# Changes to a nanobody against a contact-dependent growth inhibition immunity protein

The target was a contact-dependent growth inhibition system immunity protein from Actinomycetes.

Target sequence, possibly a single domain: MTAAPDPRRSVEQLTRSHWPDPPPGATRLVTVAHALRRRPVGELTVEQLRLLIGQRIDLPHLLPLALRVLRADPLAEGDLYPGDLLAAVLRCTAEDWSGCPGAEAEVRELARTSGIRP

Starting nanobody, numbered sequentially rather than by an antibody scheme: QVQLQESGGGLVQAGGSLRLSCAASGRFPFTVIDGWFRQAPGKEREFVAAITGNGGITNYADSVKGRFTISRDNAKNTVYLQMNSLKPEDTAVYYCAALIGDEDGRYDIYWGQGTQVTVSS

Folding the sequences together gives this model.
Amino acid sequence: MTAAPDPRRSVEQLTRSHWPDPPPGATRLVTVAHALRRRPVGELTVEQLRLLIGQRIDLPHLLPLALRVLRADPLAEGDLYPGDLLAAVLRCTAEDWSGCPGAEAEVRELARTSGIRP
Amino acid sequence: QVQLQESGGGLVQAGGSLRLSCAASGRFPFTVIDGWFRQAPGKEREFVAAITGNGGITNYADSVKGRFTISRDNAKNTVYLQMNSLKPEDTAVYYCAALIGDEDGRYDIYWGQGTQVTVSS
């Protein structure tokens, strides 16, 4: 069972892991990921959650937040297309789930209630 | 392995209608989301419509709202795009896409090969 983190804390605070500043000329993805790690997690947008989860950054704290969004709207849209957050979450692998007890069961429940088997 | 195949494209006069179909085949596909996208000549692919696999929630691009309807026939594992009041700017190759899980619980996005829709003035 994964509980939602204190929304006022950042990924950097929750993980106690400080990344060095990105070098000059870093890509936008790298620069954005570094900045987002310092934002309070309760302030992250759907697109910001999608980006971080797609990069496998801090899944134990971010998956509960994404699941709350997706339970309300499985077609929640970041910057790519409706459902892009759900796609990012569902494409996590067995290795990704190993640090997130209870999250896999919740993700599978969400897919089951949204999907269909022929 | 999952395969998606579109059909139903063609040439139609402005104001007319077409219905596109996308049949999914493969071993025990579990469909979470179906979607339609299109790509006009010289343009980037754009989102058109999406529906959850259970059919409960839909979403449409603003440019097609009120004219296009996405639906699903679960018995045939087929998704449809009913296109009414077609305009020349709807001319494009239409692709179906789906977020599908396999028996091992792995999910990925699958794409069809596309079907041409041409709307003449």
């Amino acid at each position: 069972m994964t509980a939602a983190p204190d929304p006022r804390r950042s990924v950097e605070q929750l993980t106690r892991s400080h990344w060095p500043d990105p070098p000059p000329g870093a890509t936008r993805l790298v620069t954005v990921a570094h900045a987002l790690r310092r934002r309070p997690v309760g302030e992250l947008t759907v697109e910001q959650l999608r980006l971080l989860i797609g990069q496998r950054i801090d899944l134990p704290h971010l998956l509960p937040l994404a699941l709350r969004v997706l339970r309300a709207d499985p077609l929640a849209e970041g910057d790519l297309y409706p459902g892009d957050l759900l796609a990012a979450v569902l494409r996590c692998t067995a290795e990704d789930w190993s640090g997130c007890p209870g999250a896999e069961a919740e993700v599978r429940e969400l897919a089951r209630t949204s999907g269909i088997r022929p | 392995q999952v395969q998606l195949q579109e059909s139903g494209g063609g040439l139609v006069q402005a104001g007319g209608s077409l219905r596109l179909s996308c049949a999914a085949s493969g071993r025990f596909p579990f469909t979470v989301i179906d979607g339609w996208f299109r790509q006009a000549p010289g343009k980037e692919r754009e989102f058109v419509a999406a529906i959850t696999g259970n059919g409960g929630i839909t979403n449409y691009a603003d440019s097609v709202k009120g004219r296009f309807t996405i639906s699903r026939d679960n018995a045939k594992n087929t998704v449809y795009l009913q296109m009414n009041s077609l305009k020349p700017e709807d001319t494009a190759v239409y692709y179906c896409a789906a977020l599908i899980g396999d028996e091992d619980g792995r999910y990925d996005i699958y794409w069809g090969q596309g079907t041409q829709v041409t709307v003449s003035s």

All structures and binding outcomes described here were predicted by computer, and none was measured.

## 1. Thr52 to Gly

The first mutant changed the nanobody's Thr52, a CDR2 residue that rested against target Leu75, to Gly. It was a far poorer predicted binder than the starting sequence, which remained the working design. No reliable binding pose emerged. Glycine has no side chain, so the change probably both uncovered the target's hydrophobic Leu75 and loosened the loop.

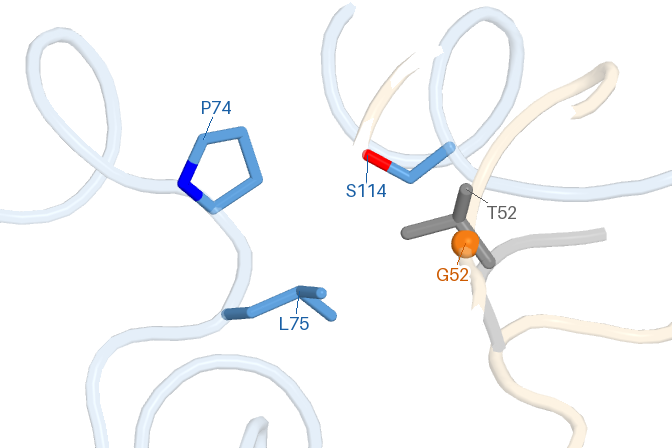
Thr52 to Gly near target Pro74, Leu75 and Ser114, with the old side chain in gray, the new residue in orange and target residues in blue. The close-ups each come from a single predicted structure, whose polar contacts are dashed; the discussion ignores those that don't recur across predictions.

## 2. Phe30 to Ser

In CDR1, Phe30 lay against target Ala111, Arg112, Gly115, Ile116 and Arg117. Changing it to Ser was expected to reduce affinity greatly, and the mutant could not be placed on the target with confidence. A small polar side chain likely could not cover the surface that the ring had buried.

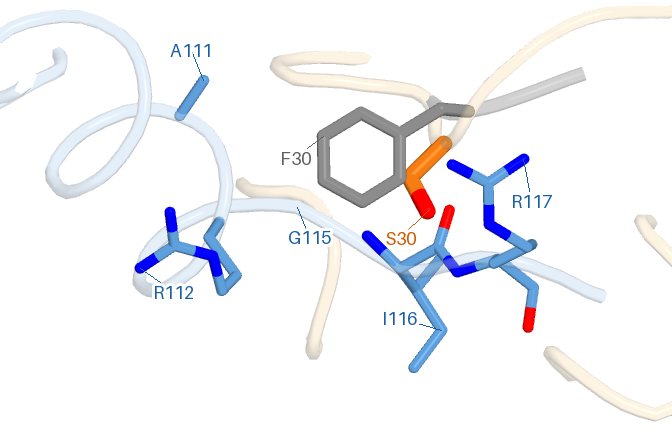
Phe30 to Ser, laid onto the working design's pose, with target Ala111, Arg112 and Gly115 through Arg117.

## 3. Asn59 to Asp

Asn59 of CDR2, which touched target Pro82, became Asp. The mutant ranked far lower, and its binding geometry was uncertain. Because the two side chains have nearly the same shape, chemistry was the likely cause: a negative charge is costly to strip of water beside a nonpolar proline ring.

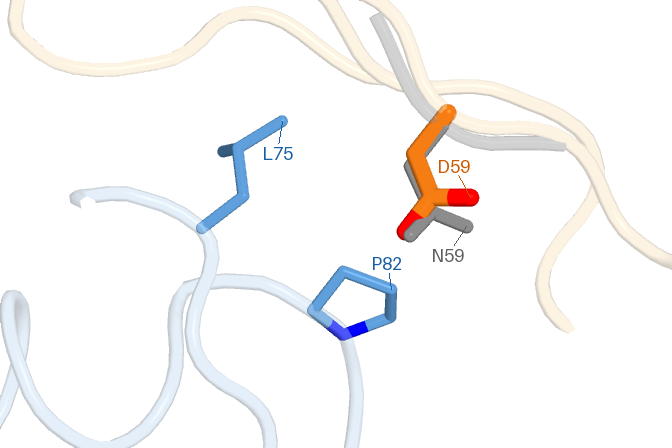
Asn59 to Asp, overlaid on the working design's pose, with target Leu75 and Pro82.

## 4. Gly53 to His

Gly53 in CDR2 shared a backbone-to-backbone hydrogen bond with target Ser114. With His in its place, the nanobody was expected to be a much weaker binder. There was no trustworthy pose to inspect, but the close approach of the two backbones may have left no room for a side chain.

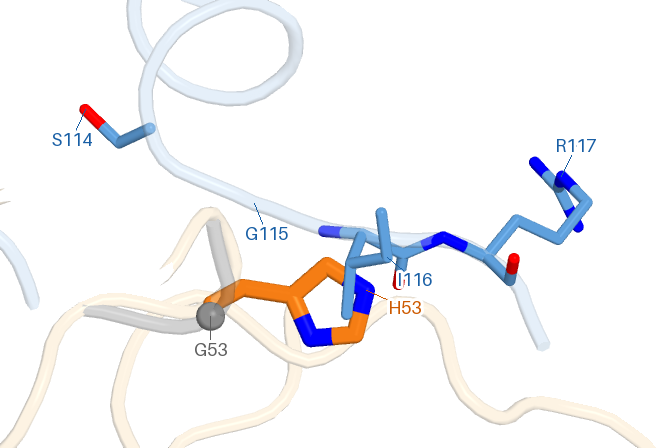
Gly53 to His, superimposed on the working design's pose, with target Ser114 through Arg117.

## 5. Tyr107 to Asp

This mutant changed Tyr107, a CDR3 residue lying against target Leu90 and Ala111, to Asp. It ranked far below the working design and gave no well-defined complex. An aromatic ring suits those nonpolar helix residues, whereas a short carboxylate presumably covered them poorly and resisted burial.

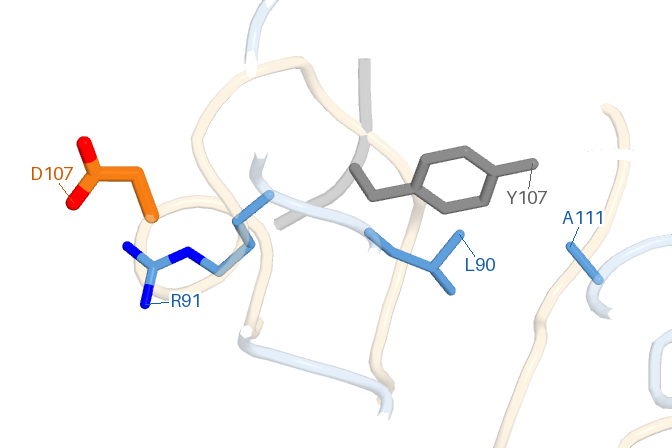
Tyr107 to Asp, laid onto the working design's pose, with target Leu90, Arg91 and Ala111.

## 6. Leu99 to Met

Leu99 in CDR3 met Leu86, Ala87 and Leu90 along a target helix. Changing it to Met produced a far poorer predicted binder, with no dependable pose. Both residues are hydrophobic and similar in volume, so leucine's branched shape may have fitted the helix better than methionine's longer, more flexible chain.

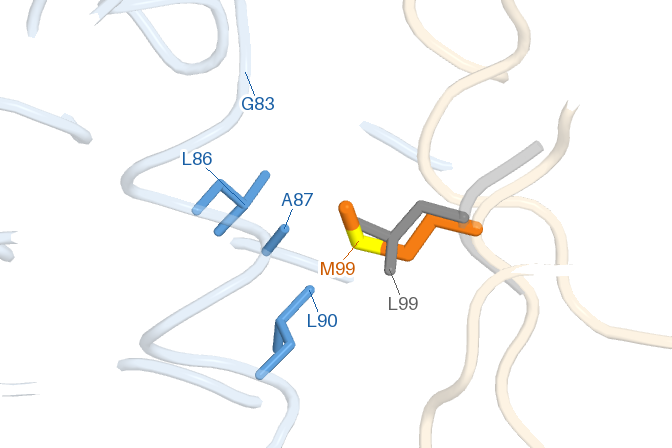
Leu99 to Met beside target Gly83, Leu86, Ala87 and Leu90.

## 7. Asn59 to Leu

The nanobody's Asn59, in contact with target Pro82, was next changed to Leu. This was expected to reduce affinity. Leu59 kept that contact, and the nanobody's Ile109 gained one with target Tyr81, but its Phe28 lost a backbone hydrogen bond to target Arg117. These shifts did not clearly explain the outcome. Together with the Asp mutant, it suggested that position 59 preferred a polar but uncharged side chain.

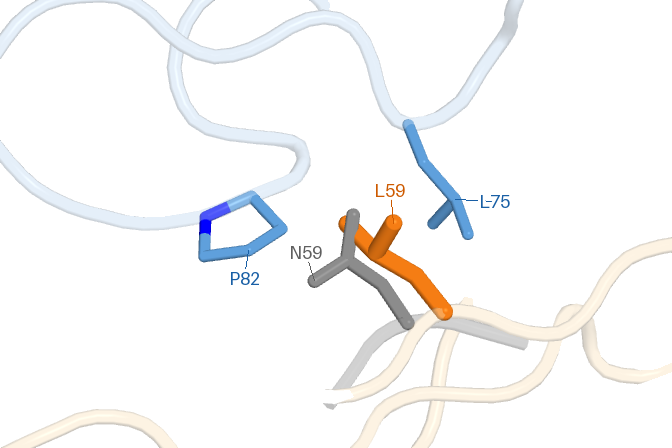
Asn59 to Leu beside target Leu75 and Pro82.

## 8. Gly53 to Tyr

Here the nanobody's Gly53, whose backbone bonded to that of target Ser114, became Tyr. The mutant ranked much lower, and its position on the target was unresolved. As with histidine, a ring probably crowded the place where the two chains met.

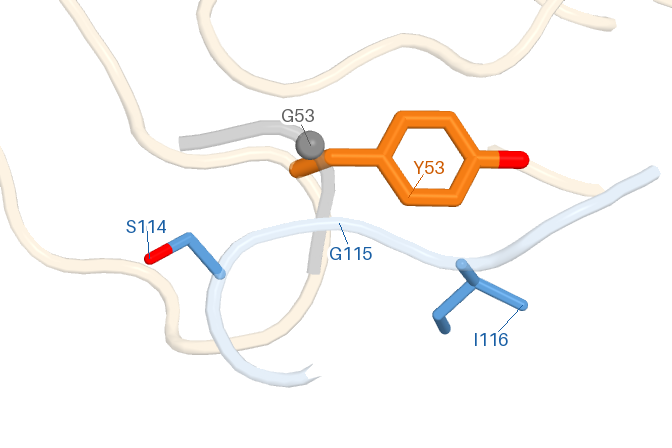
Gly53 to Tyr near target Ser114, Gly115 and Ile116.

## 9. Gly53 to Leu

The same CDR2 glycine, the backbone partner of target Ser114, was changed to Leu. The result was expected to be a far weaker binder and lacked a convincing pose. The difficulty therefore extended beyond aromatic rings. Either space was too tight for these side chains, or the loop needed backbone angles that glycine adopts most easily.

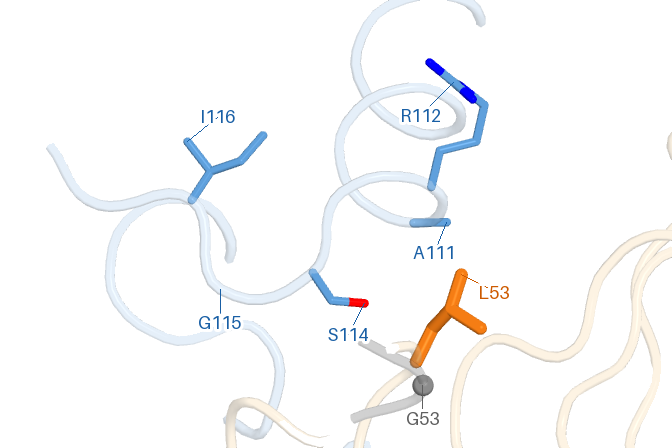
Gly53 to Leu near target Ala111, Arg112 and Ser114 through Ile116.

## 10. Thr58 to Pro

Thr58 in CDR2 only grazed target Leu75. Changing it to Pro gave a poorer predicted binder. Pro58 made the same marginal contact, so the contacts offered no explanation. Proline restricts the backbone and removes an amide hydrogen, which may have strained this part of the nanobody.

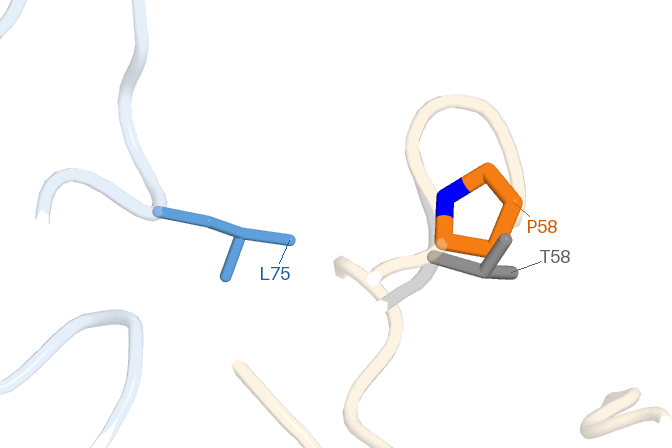
Thr58 to Pro beside target Leu75.

## 11. Thr52 to Trp

The nanobody's Thr52, seated against target Leu75, became Trp. The change was expected to reduce affinity sharply, so the starting sequence was still the working design. No pose could be assigned reliably. The indole ring was probably too bulky for the site, where glycine had seemed too small.

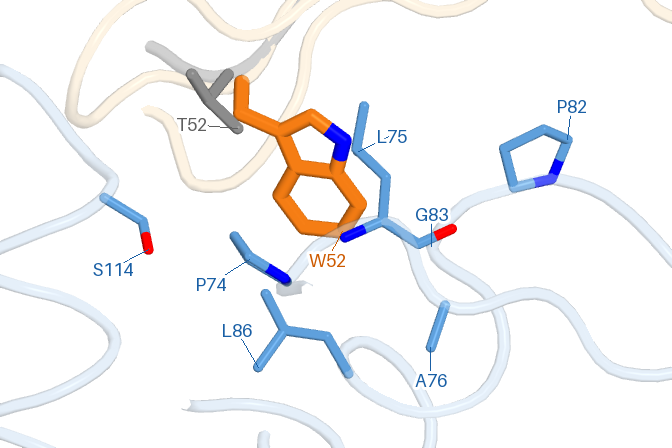
Thr52 to Trp, overlaid on the working design's pose, with target residues including Pro74, Leu75, Leu86 and Ser114.

## 12. Phe30 to Leu

Phe30 of CDR1, which contacted target Ala111, Arg112 and Gly115 through Arg117, was changed to Leu. This mutant was a better predicted binder and became the working design.

Leu30 kept all of those partners. Elsewhere, the nanobody's Phe28 traded its backbone hydrogen bond to target Arg117 for contact with target Pro118, and its Leu99 lost contact with target Leu86. Leucine likely preserved the hydrophobic cover that serine lacked, while fitting the end of the target helix more easily than a rigid ring.

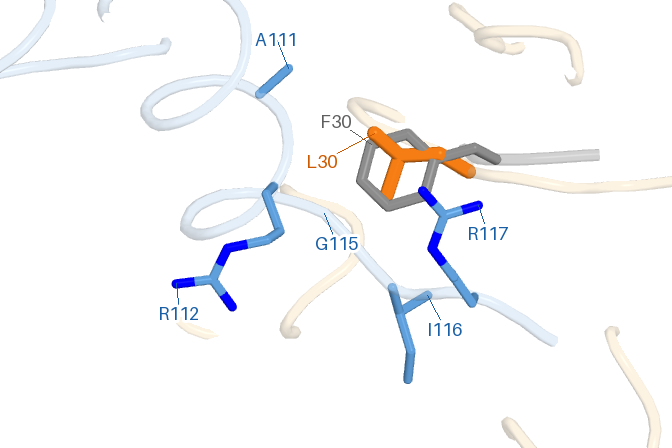
Phe30 to Leu among target Ala111, Arg112 and Gly115 through Arg117.

## 13. Thr31 to Ile

The neighboring CDR1 residue, Thr31, formed a backbone-to-backbone hydrogen bond with target Ile116. Changing it to Ile was expected to enhance affinity, and Ile31 joined Leu30 in the working design. The hydrogen bond persisted, and the new side chain reached target Pro118. Isoleucine branches at the beta carbon as threonine does, so it probably maintained the backbone's shape while adding nonpolar surface against the proline.

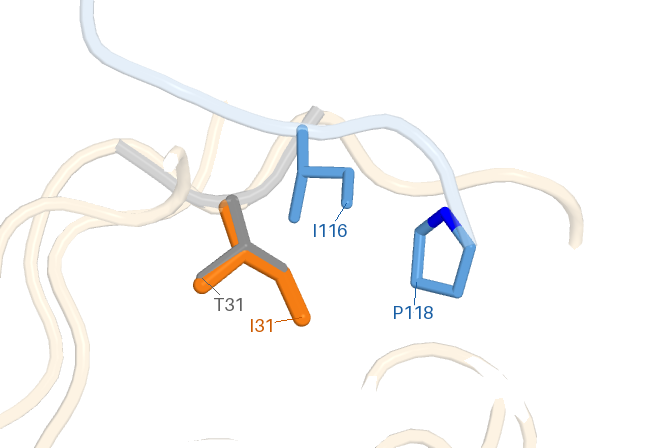
Thr31 to Ile beside target Ile116 and Pro118.

## 14. Leu30 to Tyr

The nanobody's Leu30, nestled among target Ala111, Arg112 and Gly115 through Arg117, became Tyr. The mutant ranked lower than the working design, and Leu30 stayed. Tyr30 only brushed target Arg112, Ile116 and Arg117. Since phenylalanine had been able to occupy this site, tyrosine's added hydroxyl may have made the side chain too long or too polar to settle in.

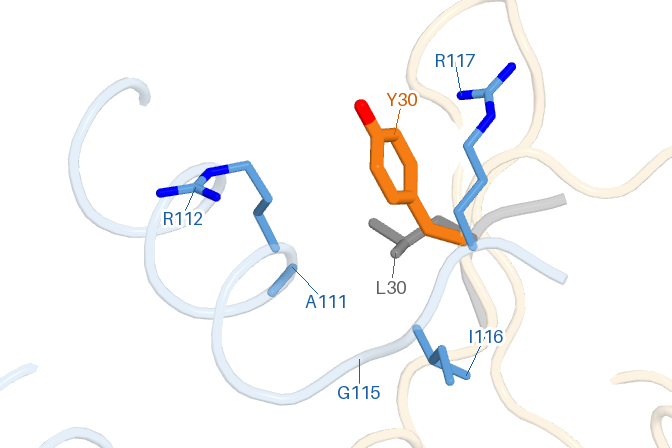
Leu30 to Tyr with target Ala111, Arg112 and Gly115 through Arg117.

## 15. Thr52 to Leu

Thr52 in CDR2, still resting on target Leu75, was changed to Leu. The mutant was expected to be a stronger binder, and Leu52 was carried forward with Leu30 and Ile31.

Leu52 touched target Pro74 and Ser114 as well as Leu75, while the nanobody's Ile57 gave up its own contact with that proline. A medium-sized aliphatic side chain apparently filled space that glycine and threonine left open, without tryptophan's bulk.

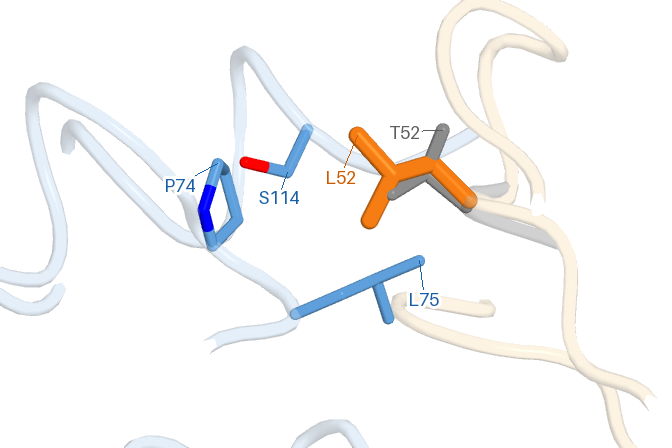
Thr52 to Leu beside target Pro74, Leu75 and Ser114.

## 16. Leu99 to Tyr

In the working design, Leu99 of CDR3 now lay against target Ala87. Changing it to Tyr gave a much poorer predicted binder, which was set aside. Tyr99 touched target Ala87 and Tyr81, but the nanobody's Gly105 lost its backbone hydrogen bond to target Arg108. The larger ring may have displaced CDR3, costing more than the added contact supplied.

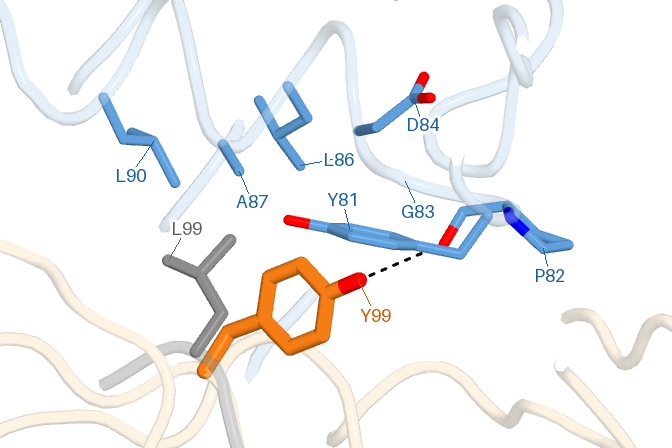
Leu99 to Tyr with target residues including Tyr81, Leu86, Ala87 and Leu90.

## 17. Leu30 to Pro

This mutant changed Leu30, the CDR1 partner of target Ala111, Arg112 and Gly115 through Arg117, to Pro. It ranked far lower and yielded no credible pose. Proline likely filled less of the site, and it may have bent the loop enough to disturb the adjacent hydrogen bond between nanobody Ile31 and target Ile116.

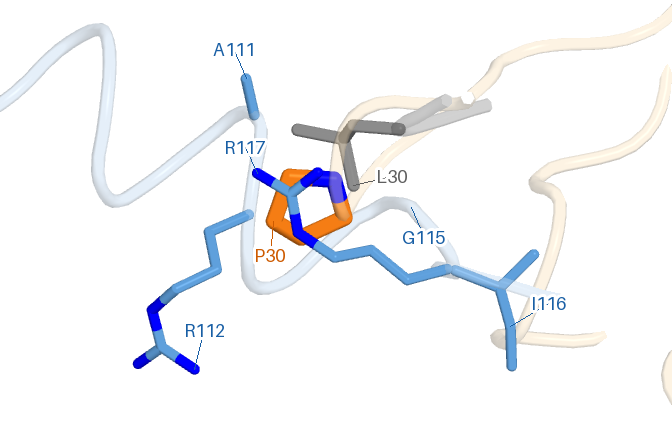
Leu30 to Pro, superimposed on the working design's pose, with target Ala111, Arg112 and Gly115 through Arg117.

## 18. Ile33 to Val

Ile33 in CDR1, which touched target Leu75, became Val. Predicted affinity was essentially unchanged, and the working design kept Ile33. Val33 held the same contact, while the nanobody's Ile57 regained target Pro74 and its Leu99 regained target Leu86 and Leu90. Small adjustments nearby may have offset the loss of one carbon.

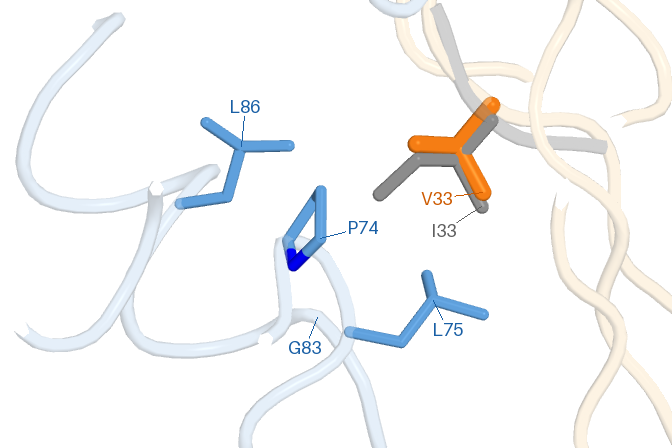
Ile33 to Val near target Pro74, Leu75, Gly83 and Leu86.

## The final design and what this target wants

The best design combined Phe30 to Leu, Thr31 to Ile and Thr52 to Leu. It ranked far higher than the starting nanobody, and its interface was predicted with confidence.

Final sequence: QVQLQESGGGLVQAGGSLRLSCAASGRFPLIVIDGWFRQAPGKEREFVAAILGNGGITNYADSVKGRFTISRDNAKNTVYLQMNSLKPEDTAVYYCAALIGDEDGRYDIYWGQGTQVTVSS

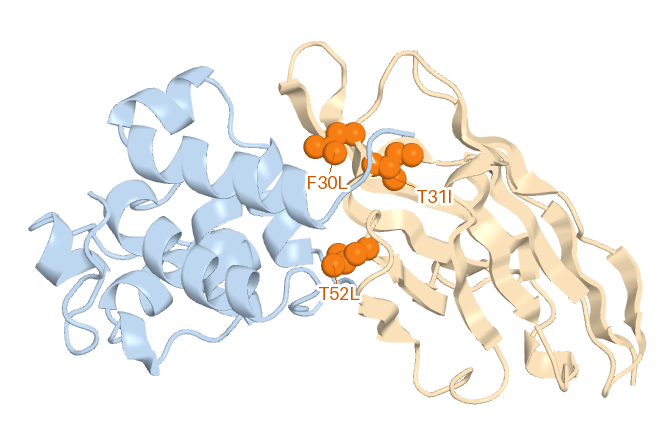
The whole final complex, with the target in pale blue, the nanobody in pale orange and side chains that differ from the start as orange spheres.

The predictions favored medium-sized, branched hydrophobic side chains against the target's loops. On the nanobody, that meant Leu30 where the target helix gave way to Gly115 through Arg117, Ile31 against target Pro118, and Leu52 over target Pro74 and Leu75. Either Ile or Val served at position 33.

These side chains flanked backbone hydrogen bonds, from nanobody Ile31 to target Ile116 and from nanobody Gly53 and Asn54 to target Ser114. The predictions favored keeping glycine at position 53, a neutral amide at 59 beside target Pro82, leucine at 99 against target Ala87, and tyrosine at 107 over target Leu90 and Ala111. The modelled interface also included framework Phe37 and Phe47 against target Tyr81, and a salt bridge from nanobody Asp108 to target Arg91, although no mutant tested their importance.

The predictions disfavored shrinking a contact to Ser at 30 or Gly at 52, and placing Asp against nonpolar surface at 59 or 107. They also disfavored Pro at 30 or 58, Tyr at 30 or 99, Trp at 52, and every side chain tried at 53. Hydrophobic character alone was not enough, since Leu at 59 and Met at 99 both lowered predicted affinity. Each site appeared to call for a particular size, shape and polarity.